User: What surface does this minibinder cover on the nucleotide-binding protein AM1_1863 from Acaryochloris marina?

Target: MASTCSFDIVSDFEWQELVNAIDQANREIKARYDLKDTKTEIKLDPTEITISTDSEFTLDAVHNVLQTKAVKRKLSLKIFDYGIIESASGNRVRQAIKLQKGIDTELAKKISKLIRTDYKKVQASIQGEVVRVSSKSKDDLQQVMQDLKQEDWPVALQFTNYR

Starting binder: SKTKTRLKYAERSYKNNEFYAKAHRKGAAARRAAEAAGDKGLAKAIAKALQLYGDDDESDPEMDEILAQILKELKSMIRYFRRQ

Folding the sequences together gives this model.
């Protein structure tokens, strides 16, 4: 009988929902009067999205379409790490958007520090791209989880693997 | 830096989506007013213009909620990166 409870802090998203969001965004772009003749393309690769379009002005409209479809499908916008807007031939623009998955070491340390500072009886362990939170007190774990949900983070956090 | 770039695009997206949220609210209100006045031609023109900001599957209240959630998440990111 274990006296210690735990959960994992992760950052992930449903890949098929992103595929669906991009398909919906491409459909809207082909239909809208202001976008249909701009030769806009949203391409999905395993670790990034690439947008190609005719201007920075058009790119802002494309961002709104993508962000709208993502939120409609319950994706967090925090999965999108926008790269620098690059010029292409013919006065066109291109932008890569890296997809954020997992908790990097820098962020894991910030989460761990917050937990250790406020909860002396709670341990936080960095395990790859996951932070495991453990304690003998279920009440403390629940409070930690609520506090983390109230904080602002640069990625979408999920809490899983309850033990 | 990564923090600087992420803040830049979160702020750009916030301003961009504020524009779309305001435009959507104004367009929806104008469409309702035209419908109430019985001006079917104006109501149709406004409905066509609203298509520029969303697809046919999204109702006016649903789009308001989506835009509000977008702004909420972007503000969360802006608060985080400004602290760094």
């Amino acid at each position: 009988m274990a006296s210690t409870c735990s959960f994992d802090i992760v950052s992930d998203f449903e890949w098929q929902e992103l595929v669906n969001a991009i398909d919906q965004a491409n459909r809207e772009i082909k239909a809208r009067y202001d976008l249909k003749d701009t030769k806009t393309e949203i391409k999905l690769d395993p670790t990034e999205i690439t947008i190609s379009t005719d201007s920075e002005f058009t790119l802002d409209a494309v961002h709104n379409v993508l962000q709208t479809k993502a939120v409609k499908r319950k994706l967090s916008l925090k999965i999108f790490d926008y790269g620098i807007i690059e010029s292409a031939s013919g006065n066109r623009v291109r932008q890569a958007i890296k997809l954020q998955k997992g908790i990097d070491t820098e962020l894991a340390k910030k989460i761990s520090k917050l937990i250790r500072t406020d909860y002396k009886k709670v341990q936080a362990s960095i395990q790859g791209e996951v932070v495991r939170v453990s304690s003998k007190s279920k009440d403390d774990l629940q409070q930690v989880m609520q506090d983390l949900k109230q904080e602002d983070w640069p990625v979408a956090l999920q809490f899983t693997n309850y033990r | 830096s990564k923090t600087k770039t992420r803040l830049k695009y979160a702020e750009r997206s916030y301003k961009n989506n504020e524009f779309y949220a305001k435009a959507h609210r104004k367009g929806a209100a104008a469409r309702r007013a035209a419908e109430a006045a019985g001006d079917k031609g104006l109501a149709k023109a406004i409905a066509k213009a609203l298509q520029l900001y969303g697809d046919d599957d999204e109702s006016d209240p649903e789009m308001d909620e989506i835009l509000a959630q977008i702004l909420k998440e972007l503000k969360s990111m802006i608060r985080y990166f400004r602290r760094q």

Model: It covers a helical face from target E56 to K72, the strand and loop from D81 to I85, and loops around R32 and P154. The structures are modeled, so every binding effect here is a prediction rather than a measurement.

User: The start is our first reference. Binder loop residue E58 forms a salt bridge with target K72. After E58L, how well does it bind?

Model: Probably slightly better, and this becomes the reference. Leucine still lies against K72, suggesting that contact with the lysine's hydrocarbon stem matters more here than charge pairing.

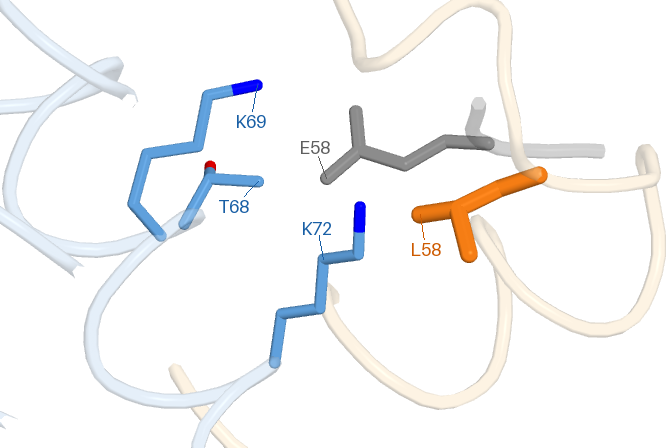
E58L beside target T68, K69 and K72, with the old side chain gray, the new one orange and target residues blue. In every panel, a dashed line is a polar contact in that particular model; the text goes by what most predictions agree on, which may be fewer bonds.

User: In binder helix 2, the L52 backbone hydrogen-bonds to target R32. What is expected of L52R?

Model: Binding is likely impaired, though with some doubt, and the reference stays. Arginine only grazes target E28 and R32, so the lost backbone bond may be the cost.

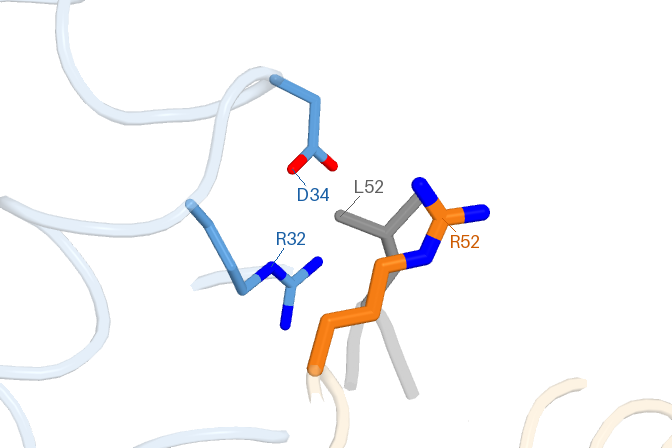
L52R near target R32 and D34.

User: Binder R6 pairs with target D81 and bonds to the P154 backbone. In helix 3, Q69 touches target V71, E73 bonds to S76 and L77, and L74 meets L77. Would R6N/Q69I/E73I/L74Y be a gain or a loss?

Model: A large predicted loss, so it is dropped. The binder cannot be placed reliably. Removing polar anchors from both helices may explain this, but no single edit can be blamed.

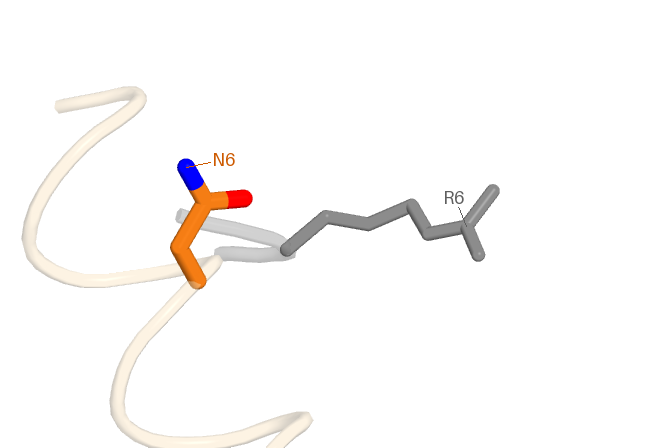
R6N, with the old binder overlaid on the new pose and no target residue close enough to draw.

User: Binder D57 skims target K72 and L58 rests on it, while E73 and L74 meet target L77. How does D57Q/L58Y/E73N/L74I bind?

Model: Probably far less well, so the reference holds. Y58 bonds to target K72, but Q57 has no lasting contact, and N73 and I74 only brush the surface. Weakening helix 3's hold is a plausible cause.

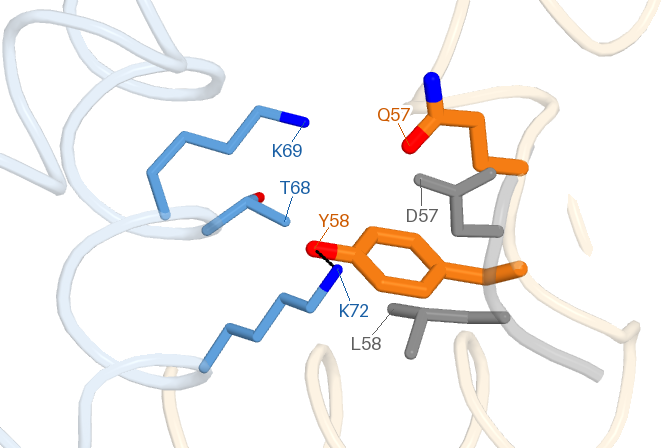
L58Y and D57Q near target T68, K69 and K72.

User: Binder D55 pairs with target K69 and K72, M63 and I66 cover target T68, and E73 bonds to target S76 and L77. What is expected of D55S/M63Q/I66L/E73Q?

Model: Binding is likely comparable to the reference, which stays. S55 bonds to target K72, Q63 grazes T68, L66 covers V71 and K72, and Q73 keeps the L77 backbone bond. Glutamine may preserve a reach that asparagine lacks.

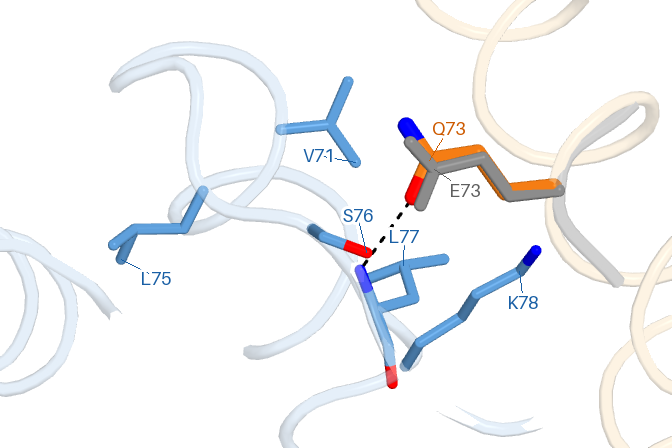
E73Q among target V71, S76, L77 and K78.

User: Binder Y9 lies along target Y82 to I85, bonding to the backbone. N16, L52 and Y80 bond to target D60, R32 and K110, respectively. Is Y9L/N16H/L52E/Y80T a gain or a loss?

Model: A predicted loss, and it is set aside. H16 sits against target D60 and N64, and E52 keeps the backbone bond. L9 and T80 retain some packing but lose the tyrosines' hydrogen bonds, which may account for the decline.

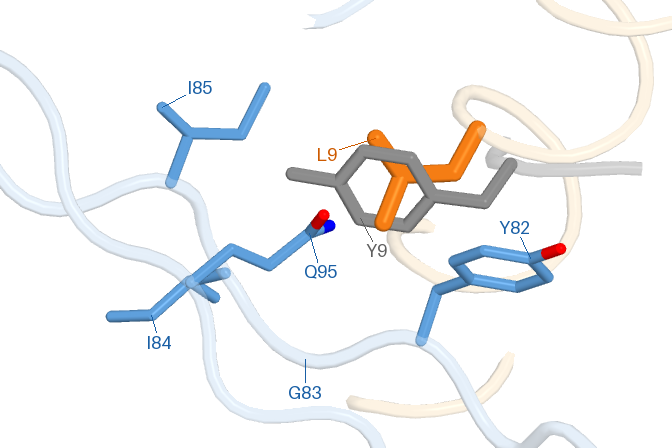
Y9L along target Y82, G83, I84 and I85.

User: Binder R6, in helix 1, links target D81 and P154. How well does R6F alone bind?

Model: Probably less well, so arginine stays. Phenylalanine merely skims target F80, D81 and Y82. It offers neither charge nor a hydrogen-bond donor, which this site appears to want.

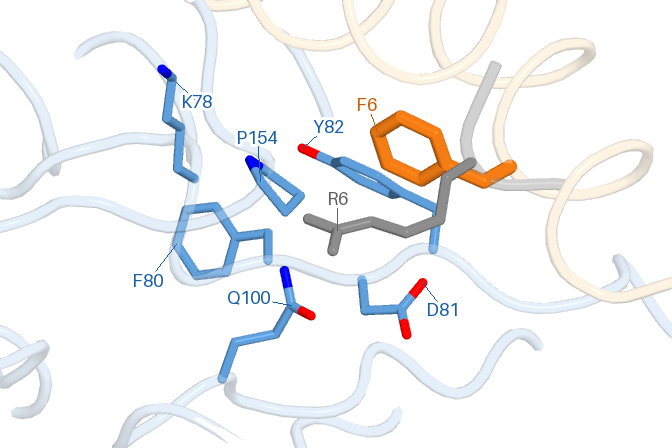
R6F near target F80, D81, Y82 and P154.

User: Binder L52 bonds to target R32, and D55 pairs with target K69 and K72. What is expected of L52R/D55S?

Model: Binding is likely slightly improved, and both edits enter the reference. R52 makes only glancing contact, S55 bonds to target K69, and binder D57 now pairs with both lysines. Since L52R alone looks unfavorable, serine probably helps here, perhaps by easing charge crowding in the binder's acidic loop.

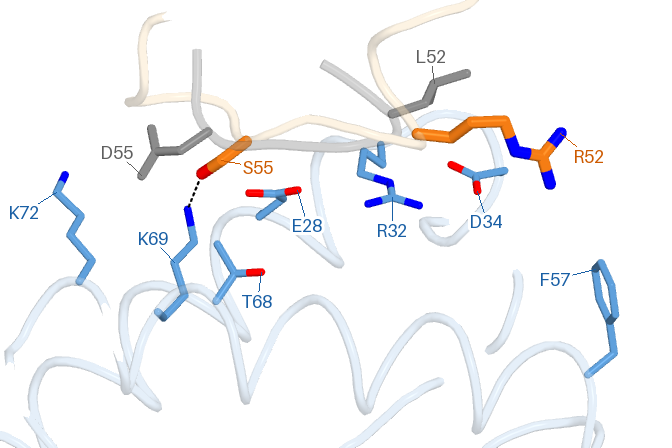
D55S and L52R near target R32, D34, K69 and K72.

User: Binder L58 rests on target K72. Y80 covers target D152, W153 and P154 and bonds to K110. Would L58E/Y80F be a gain or a loss?

Model: A predicted loss, so neither is kept. E58 has no stable contact, and binder F80 keeps the packing but lacks the hydroxyl for target K110. Both may contribute.

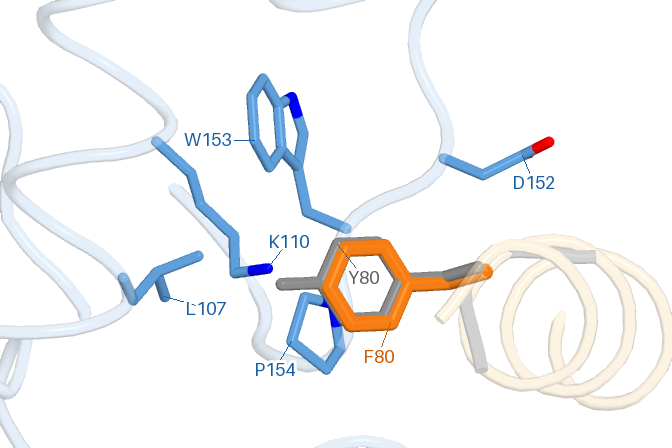
Y80F beside target K110, D152, W153 and P154.

User: Binder T5 brushes target Y82, and F81 sits on target P154. After T5L/F81Y, how well does it bind?

Model: Probably slightly less well, leaving the reference unchanged. L5 reaches target I84 and Y81 stays on P154. However, binder R6 loses its bond to P154, which may outweigh the added packing.

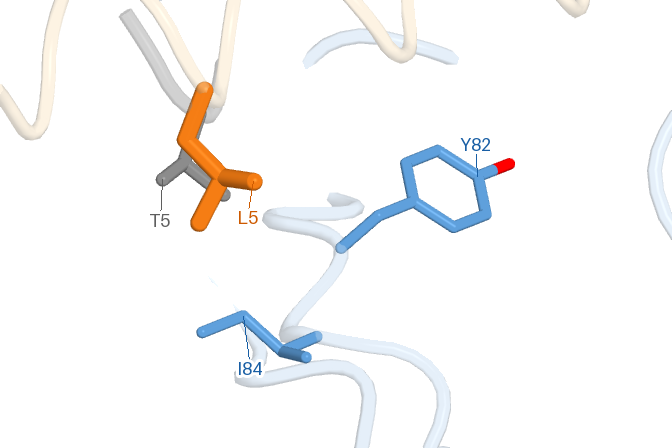
T5L near target Y82 and I84.

User: In binder helix 1, S13 hydrogen-bonds to target Q67. What is expected of S13F?

Model: Binding is likely impaired, and the reference stands. The ring trades that bond for packing against target H63, Q67 and Y82. Binder Y9 loses its hold on target I84 and I85, suggesting that the added bulk displaces it.

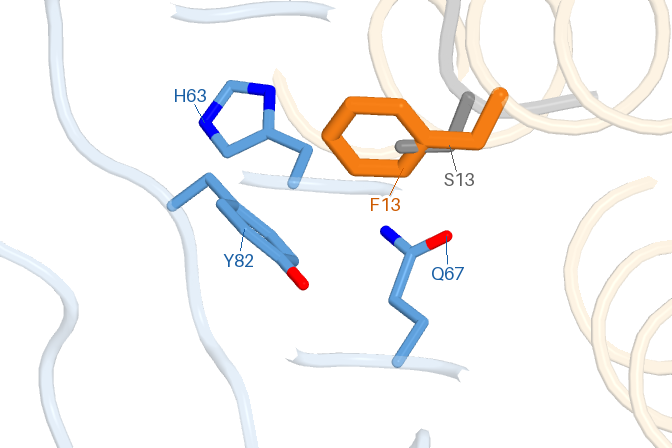
S13F among target H63, Q67 and Y82.

User: Binder S13 bonds to target Q67, A23 has no stable contact, L58 meets target K72, and L67 grazes target N64. Is S13F/A23E/L58Y/L67Y a gain or a loss?

Model: A predicted gain, and it becomes the reference. Y58 spreads over target T68, K69 and K72 and bonds to K69, while Y67 bonds to target N64. F13 meets target H63 and Y82, and E23 stays unengaged. The tyrosines plausibly help by combining bulk with hydrogen bonding, but neither is tested alone, and Y58 also appears in a much poorer variant.

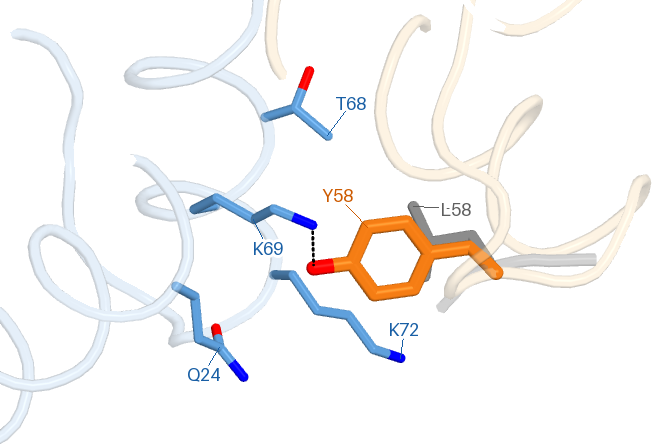
L58Y beside target Q24, T68, K69 and K72.

User: Binder S55 now bonds to target E28 and K69, and I66 touches target T68 and K72. How does S55P/I66L bind?

Model: Probably about as well, so the reference remains. Proline settles on target T68 and leucine adds V71. Nonpolar contact may offset the lost hydrogen bonds.

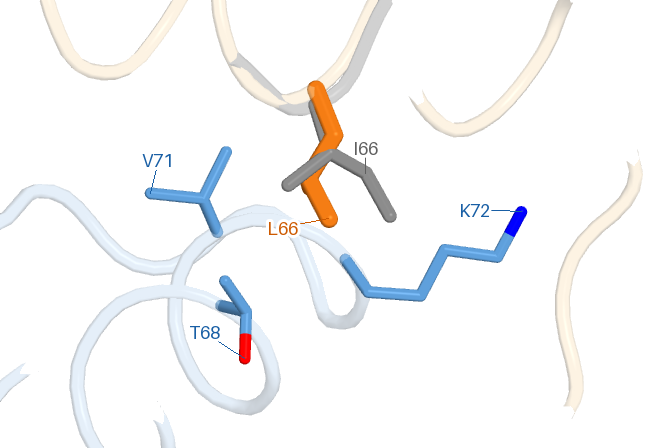
I66L against target T68, V71 and K72.

User: Binder F13 lies against target H63 and Y82. What is expected of F13Q?

Model: Likely comparable binding, and F13 stays. Glutamine touches target Y82 and bonds to Q67, while binder Y9 regains target I84 and I85. The ring therefore seems dispensable.

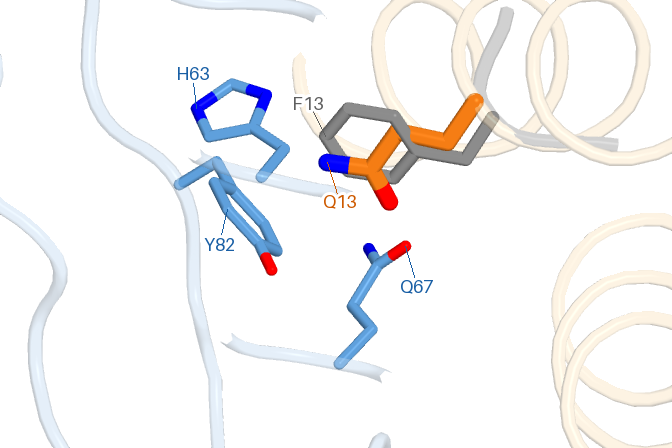
F13Q among target H63, Q67 and Y82.

User: Binder N16 skims target D60, and R79 forms a salt bridge with target D152. Would N16Y/R79H be a gain or a loss?

Model: Neither, by prediction, so the reference is kept. Y16 bonds to target D60, while H79 touches D152 without the salt bridge. The effects may cancel.

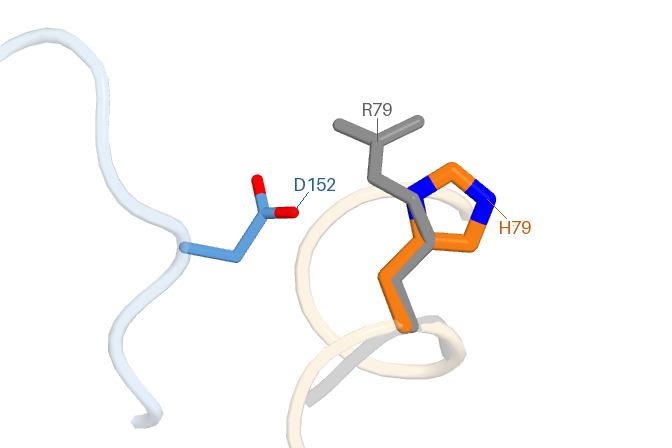
R79H beside target D152.

User: Binder R52 now rests on target Y33 and pairs with D34. After R52W, how well does it bind?

Model: Probably about as well, and R52 stays. Tryptophan lies against target D34 and hydrogen-bonds to it, perhaps making up for the charge pair.

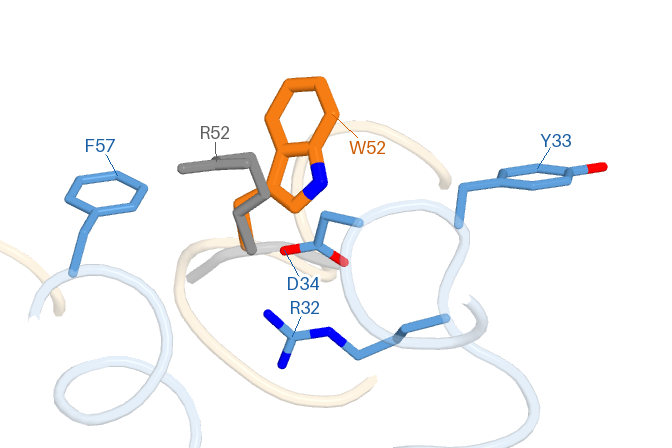
R52W near target R32, Y33, D34 and F57.

User: Which design is best overall?

Model: The one carrying S13F/A23E/L52R/D55S/E58Y/L67Y, which is predicted to bind far better than the start, with a confidently modeled interface: SKTKTRLKYAERFYKNNEFYAKEHRKGAAARRAAEAAGDKGLAKAIAKALQRYGSDDYSDPEMDEIYAQILKELKSMIRYFRRQ

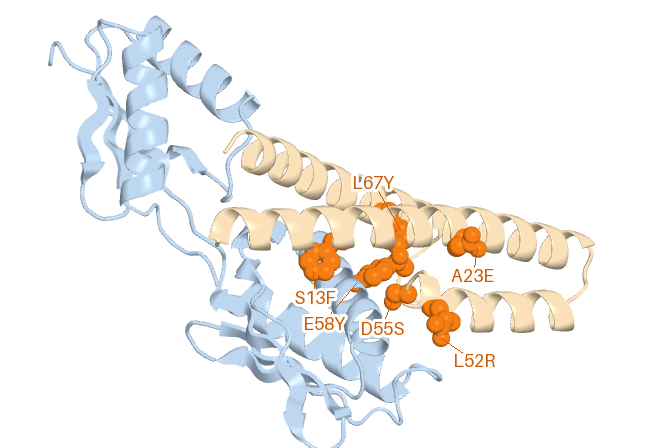
The final complex, with the target pale blue, the binder pale orange and side chains that differ from the start as orange spheres.

User: What does this target want from a binder?

Model: In helix 1, the predictions favor a positive R6 for target D81 and, less directly, Y9 along target Y82 and G83. In the loop, they favor uncharged residues: a small one at 55, and leucine or tyrosine at 58 against target K72.

In helix 3, the favored design has Y67 bonding to target N64, nonpolar residues at 66 and 70 around target V71, a long polar side chain at 73 for the target L77 backbone, and Y80 reaching target K110. The evidence there comes from grouped edits and modeled contacts.

Binder positions 13 and 52 accept some alternatives, depending on the other edits present. The predictions argue against phenylalanine at 6, phenylalanine at 13 on its own, and combinations that strip the hydrogen bonds from positions 9, 73 or 80.